Researcher: The binder covers an exposed strand of its target, a secreted protein, along with a hydrophobic patch beside it.

The target sequence: MRARIAAVMVTMAGIAAVTAGPATAASVTTENSPVACATVLNQPCVWQETNTSGVAGVAQVSAAPNQLTLVRVEVKTQKAWGSPWETVSSATTVKFGSARAVTQRVVTNDLKLVCATAGPALDAVKQVTTCTHPF

The starting minibinder, 69 residues long: VTFDENGDITFTGGPMGSLEAMIRAAEHRLRQLRREIRRAPTPEALRRFRIARRMLRVLRAERRARRAQ

Backbone model:
């Protein structure tokens, strides 16, 4: 509640909120929201899901039905500030059309990052990578 | 390598994005589906087989194109 209220205030103070559709508390156009990025072809959504079994990375991408699509999601960790990010869990889905991938869960206190790469499976140059903020 | 309920290819663990790995996964899936169809030729198994076969054709065509470059 506390962090959400503060984030909403900052977002509502943002200039884009005046021109955006009638999104109120559900103005969840964060880059990592599956709802927000479901309408942009070949632009992956990436987020984390945490439960008592650890953190999973999740990614989803919308695509034309006839496209052979790849989506890859990676959970990365960093042992100390300034150290390289290392992938500790990953998953890739290849299918026609829109696609989704979910990693196996990771239990760690290390700083974490979830990154997704998605697009036409056979054309790496056209694939797009996006990551969450570290957490 | 895993497959979801629609027969799509899912890779877990390390990097599995190479064209050859995808071809091997599709070939393995087709063998699996042929066995399932022999036991029970359900509409779902036939649909999954056709999707996997189409995927393998696309992947093999790409391999041919890369070898011709």
């Amino acid at each position: 509640m506390r962090a959400r209220i503060a984030a909403v205030m900052v977002t509502m103070a943002g200039i884009a909120a005046v021109t955006a559709g009638p999104a109120t508390a559900a103005s969840v156009t964060t880059e990592n929201s599956p709802v927000a990025c479901a309408t942009v072809l070949n632009q992956p959504c990436v987020w984390q899901e945490t439960n008592t079994s650890g953190v999973a990375g999740v990614a989803q991408v919308s695509a034309a039905p006839n496209q052979l699509t790849l989506v890859r999601v990676e959970v990365k960790t960093q042992k100390a500030w300034g150290s390289p990010w290392e992938t500790v869990s990953s998953a890739t889905t290849v299918k026609f059309g829109s696609a989704r991938a979910v990693t196996q869960r990771v239990v760690t206190n290390d700083l974490k990052l979830v990154c997704a790469t998605a697009g036409p499976a056979l054309d790496a140059v056209k694939q797009v990578t996006t990551c969450t903020h570290p957490f | 390598v895993t497959f979801d309920e629609n027969g799509d290819i899912t890779f877990t663990g390390g990097p599995m994005g190479s064209l050859e790995a995808m071809i091997r996964a599709a070939e393995h899936r087709l063998r699996q589906l042929r066995r399932e169809i022999r036991r029970a030729p359900t509409p779902e198994a036939l649909r999954r087989f056709r999707i996997a076969r189409r995927m393998l054709r696309v992947l093999r065509a790409e391999r041919r194109a890369r070898r011709a470059q």

How do they fit together?

Modeller: The binder's I9, F11 and G13 pair backbone to backbone with target V94, T92 and S90, while its second helix covers target L68, F96 and L122. All structures and binding effects here are inferred by computation, not observed.

Researcher: What does E to D at position 62 of the binder do?

Modeller: Predicted binding is about the same. Either acid rests against target L122 from the second helix, so the extra length seems unnecessary. The parent sequence, meaning the best so far, keeps E62.

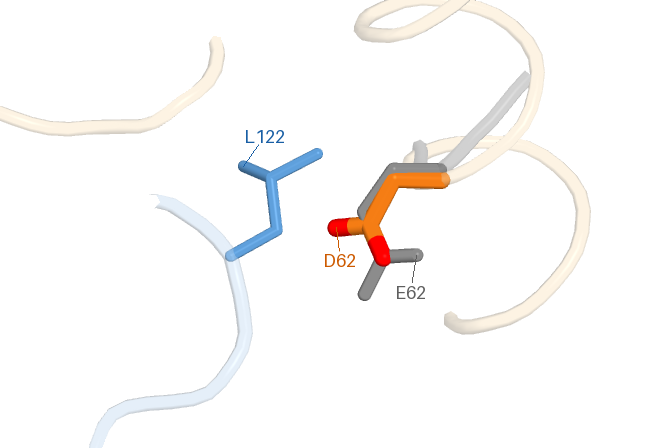
E to D at position 62 beside target L122, with the old side chain gray, the new orange and target residues blue. Here and below, any dashes link polar atoms that lie close in one sampled model; the text goes by what most predictions agree on, which may be fewer bonds.

Researcher: And G to V at position 13?

Modeller: That is predicted to impair binding severely. This loop glycine hydrogen-bonds to target S90 through its backbone, and with valine no reliable pose emerges. A branched residue may not fit the required backbone shape.

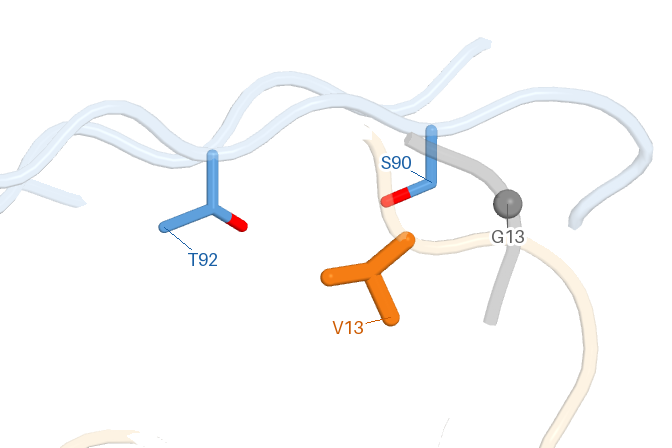
G to V at position 13, with target S90 and T92.

Researcher: What about D to G at position 8, in the second strand?

Modeller: It is predicted to improve binding greatly, and joins the parent sequence. Aspartate lies against target K95, whereas glycine only grazes V94 and K95. Binder T10 gains a hydrogen bond to target T93, while F11 stops packing against target T92. Removing the side chain may let the strands settle together better.

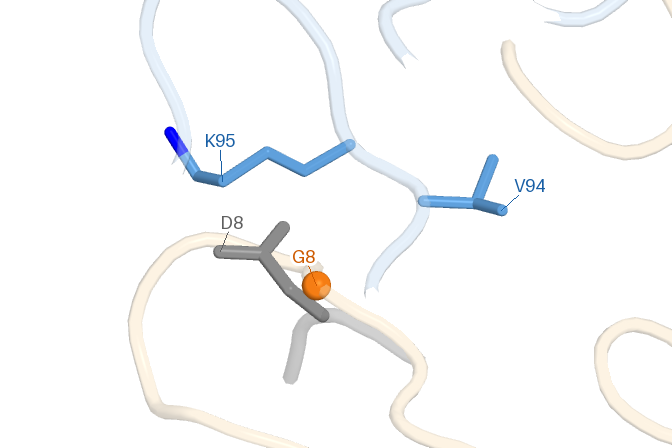
D to G at position 8, with target V94 and K95.

Researcher: Next door, I to H at position 9?

Modeller: The calculation strongly disfavors it. Isoleucine pairs with target V94, but the variant cannot be placed with confidence. Since that bond uses the backbone, the hydrophobic side chain probably helps hold the strand in position.

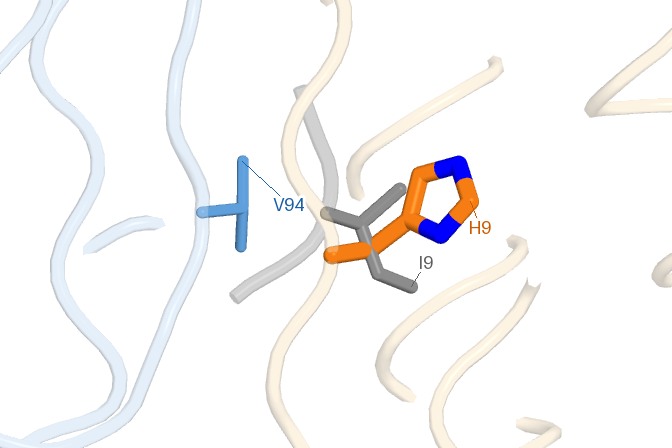
I to H at position 9, with target V94.

Researcher: How does A to Y at position 52 fare?

Modeller: It is predicted to be advantageous and is carried forward. Neither residue, on the second helix, touches the target consistently. Binder G14 gains a backbone hydrogen bond to target S90, but the contacts do not explain how tyrosine would cause that.

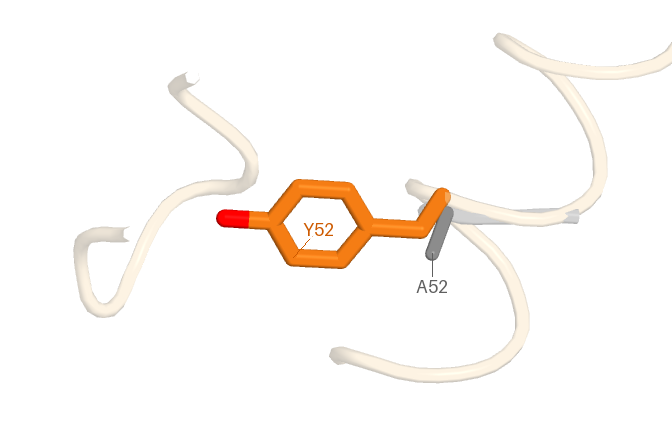
A to Y at position 52, with no target residue near enough to draw.

Researcher: Take M to E at position 55 with L to K at position 59.

Modeller: Together they are predicted to be very damaging. In the parent sequence, M55 sits on target L68 and F96, and L59 on target L122; the variant has no dependable pose. Burying charges on this patch is probably costly, though neither replacement can be blamed alone.

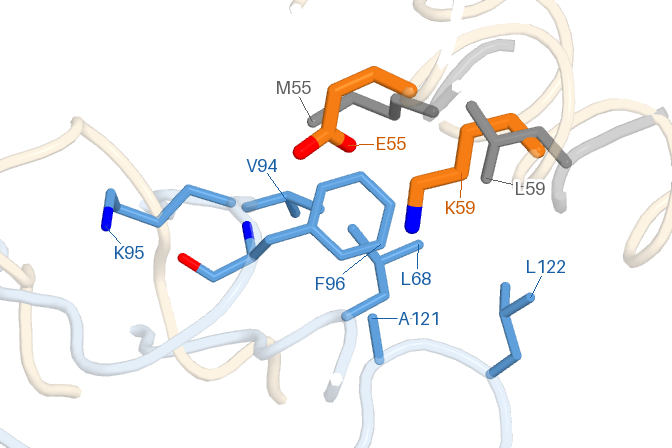
M to E at position 55 and L to K at position 59, overlaid on the parent pose near target L68, F96 and L122.

Researcher: And N to D at position 6?

Modeller: The replacement is predicted to be tolerated, without gain, so N6 stays. Both loop residues merely brush target K95, suggesting the new charge finds no useful salt bridge. Binder G14 loses its bond to target S90.

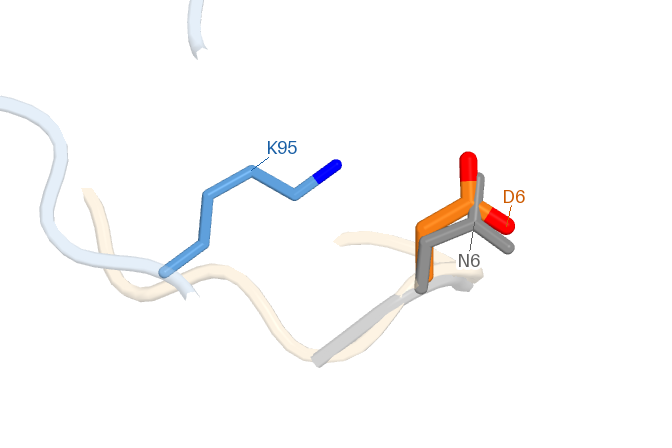
N to D at position 6, with target K95.

Researcher: What of M to V at position 16 with R to K at position 66?

Modeller: Predicted binding hardly changes, and the parent sequence stands. Loop residue 16 trades target R72 for T92, helix residue 66 gives up what is by now a faint touch on target L122, and G14's bond to target S90 disappears. Opposing effects could be cancelling.

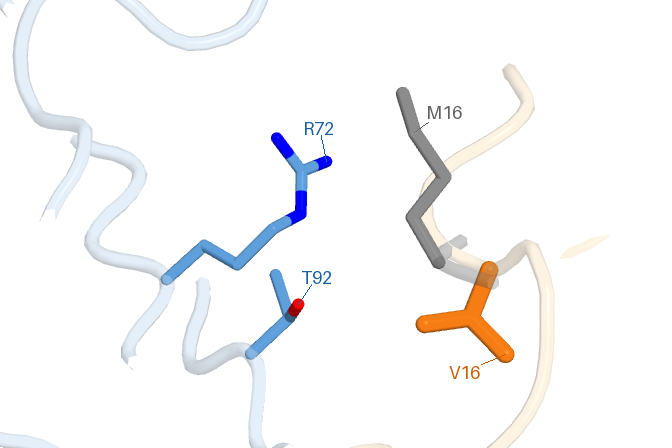
M to V at position 16, with target R72 and T92.

Researcher: And R to E at position 66, alone?

Modeller: The calculation is indifferent, so R66 remains. The glancing contact with target L122 goes, as does G14's bond to target S90. Tolerance of a reversed charge suggests this helix end contributes little.

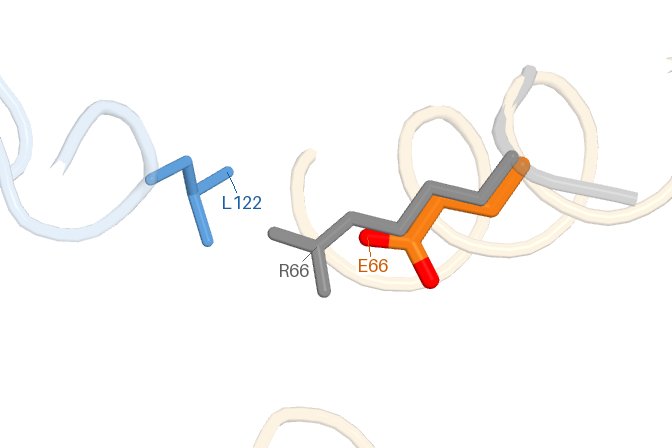
R to E at position 66, with target L122.

Researcher: What happens with G to M at position 7?

Modeller: Binding is predicted to be greatly impaired. Glycine skims target V94 and K95, and methionine only K95. That small difference does not explain the result; perhaps the strand needs glycine's backbone freedom here.

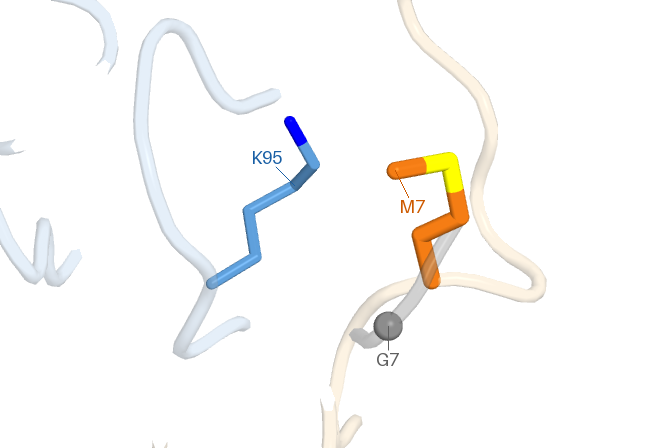
G to M at position 7, with target K95.

Researcher: Then P to A at position 15?

Modeller: It is predicted to be neutral and is not kept. Neither loop residue holds a target contact. A backbone hydrogen bond to target S90 passes from binder G14 to G13, apparently an even exchange.

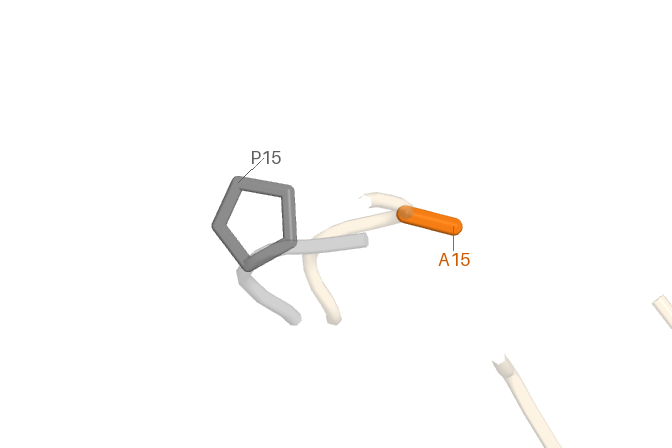
P to A at position 15, the old binder overlaid on the new pose, with no target residue near enough to draw.

Researcher: How about M to Y at position 55?

Modeller: This is heavily disfavored by the calculation. Methionine nestles against target L68 and F96, while tyrosine yields no trustworthy pose. The space probably suits a flexible nonpolar chain better than a rigid ring bearing a hydroxyl.

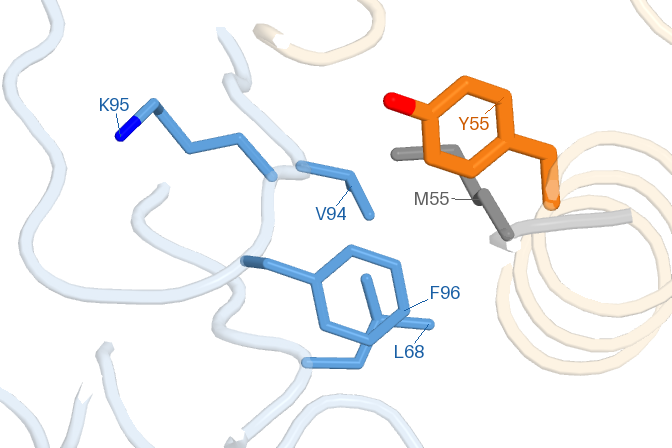
M to Y at position 55, with target L68, V94, K95 and F96.

Researcher: Suppose I to H at position 9 comes with R to N at position 54.

Modeller: The pair is predicted to impair binding sharply. I9 normally pairs with target V94 and R54 lies on target F96, but this variant's placement is uncertain. H9 is already predicted to be very damaging alone, so asparagine's effect is unknown.

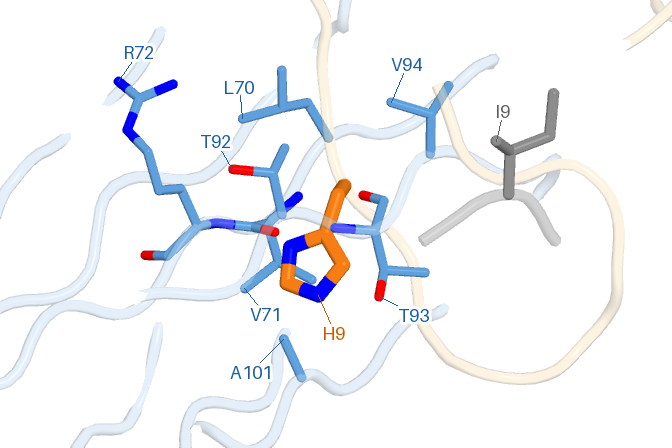
I to H at position 9, overlaid on the parent pose near target T92, T93 and V94.

Researcher: And M to F at position 16?

Modeller: It is predicted to be tolerated but no better, leaving M16 in place. The ring keeps target R72 and also reaches S90 and T92, while G14's bond to target S90 is lost. The broader packing may only offset that loss.

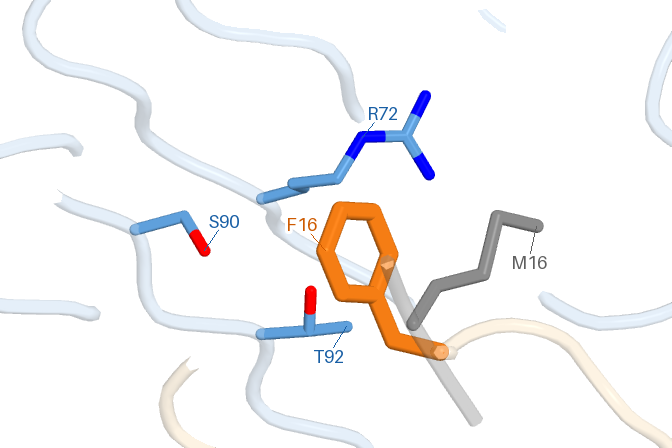
M to F at position 16, with target R72, S90 and T92.

Researcher: What does R to D at position 54 do?

Modeller: It is predicted to be highly damaging. Arginine stretches from the second helix onto target F96; with aspartate there is no convincing pose. A long cationic side chain plausibly suits an aromatic ring far better than a short acid.

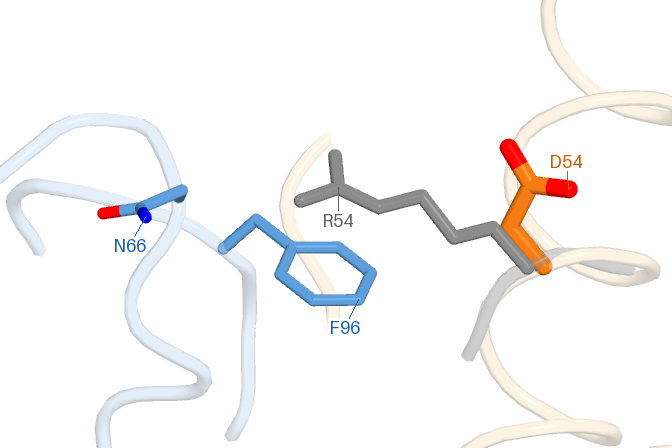
R to D at position 54, overlaid on the parent pose near target N66 and F96.

Researcher: And I to F at position 9?

Modeller: The calculation disfavors it by a wide margin. Phenylalanine keeps the backbone bond to target V94 and adds packing there, but the binder shifts. Binder F11 gains packing on target T92, R54 replaces M55 on target L68, and G13 takes over G14's bond to target S90, while M22 leaves target V94. With histidine also disfavored, isoleucine's shape seems to matter as well as its hydrophobicity.

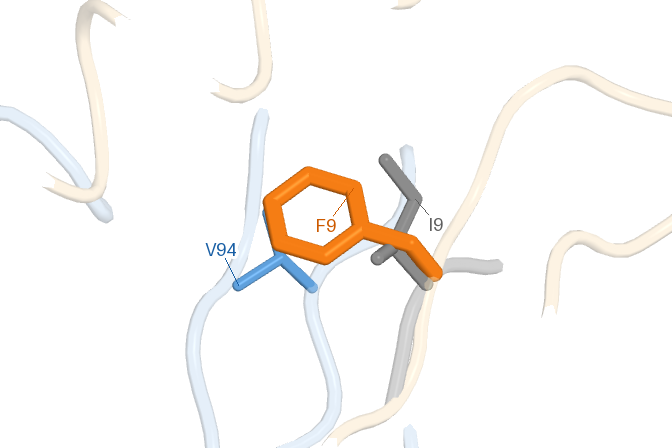
I to F at position 9, with target V94.

Researcher: What about G to L at position 8?

Modeller: Leucine is predicted to impair binding drastically. Glycine's light touch on target V94 and K95 gives way to an unresolved pose. As glycine also outperforms aspartate, this position probably has little room for a side chain.

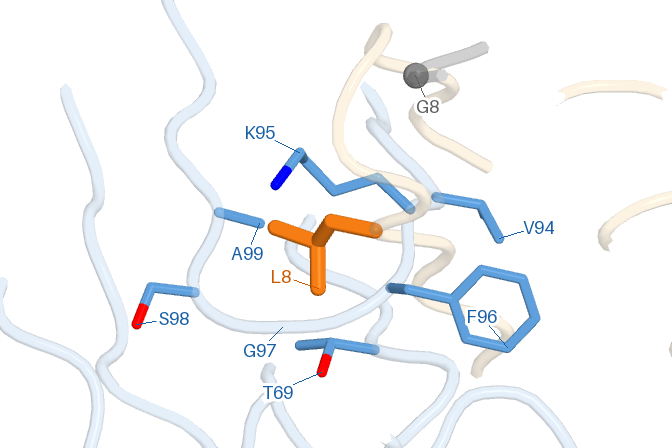
G to L at position 8, overlaid on the parent pose near target V94, K95 and F96.

Researcher: And G to P at position 17 with P to G at position 41?

Modeller: They are predicted to improve binding, and both enter the parent sequence. Proline 17 meets target T92, where glycine has no lasting contact; residue 41, in another loop, has none either way. Binder T12 now touches target Q104, G14's backbone bonds to target R72, and V58 rests on target F96. Proline may stiffen the contacting loop, but neither replacement is isolated.

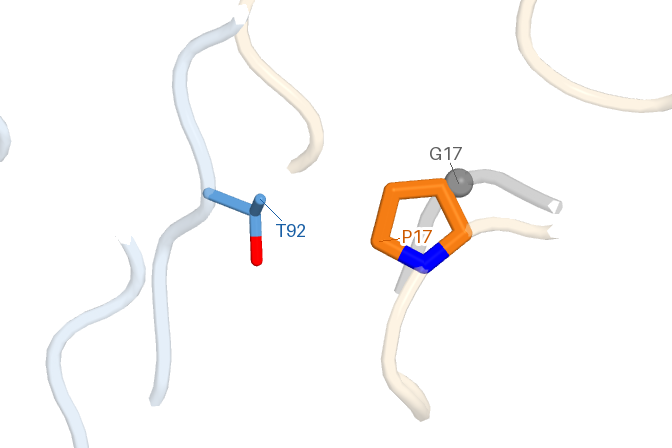
G to P at position 17, with target T92.

Researcher: Which variant is best overall?

Modeller: That one, carrying G8, P17, G41 and Y52. It is predicted to bind far better than the start, with a confidently modelled interface.

Its sequence: VTFDENGGITFTGGPMPSLEAMIRAAEHRLRQLRREIRRAGTPEALRRFRIYRRMLRVLRAERRARRAQ

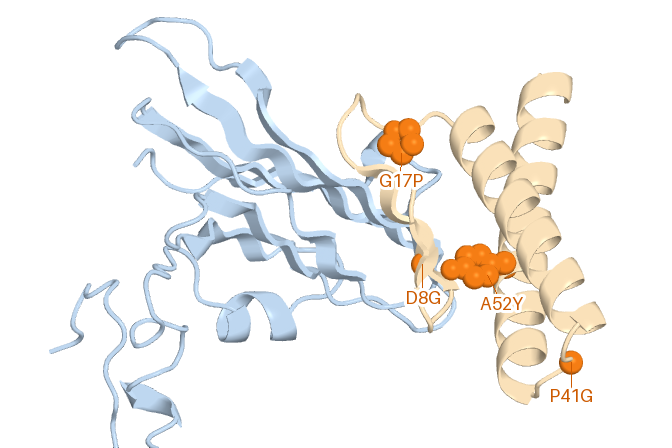
The final complex, target pale blue and binder pale orange, with side chains that differ from the start as orange spheres.

Researcher: So what does this target want from a binder?

Modeller: The predictions favor backbone pairing with target S90, T92 and V94 through binder G13, F11 and I9, supported by T10's hydrogen bond to target T93 and M22 against target V94. They prefer glycine at 7, 8 and 13, and isoleucine over rings at 9. On the helix, they favor long, cationic R54 on target F96, with nonpolar M55, V58 and L59 across target L68, F96 and L122. Y52 is favored for unclear reasons, as is P17 together with G41, while positions 6, 15, 16, 62 and 66 tolerate the replacements tried. The predictions warn against bulk at 7, 8 and 13, aspartate at 54, tyrosine at 55, and charging 55 and 59 together.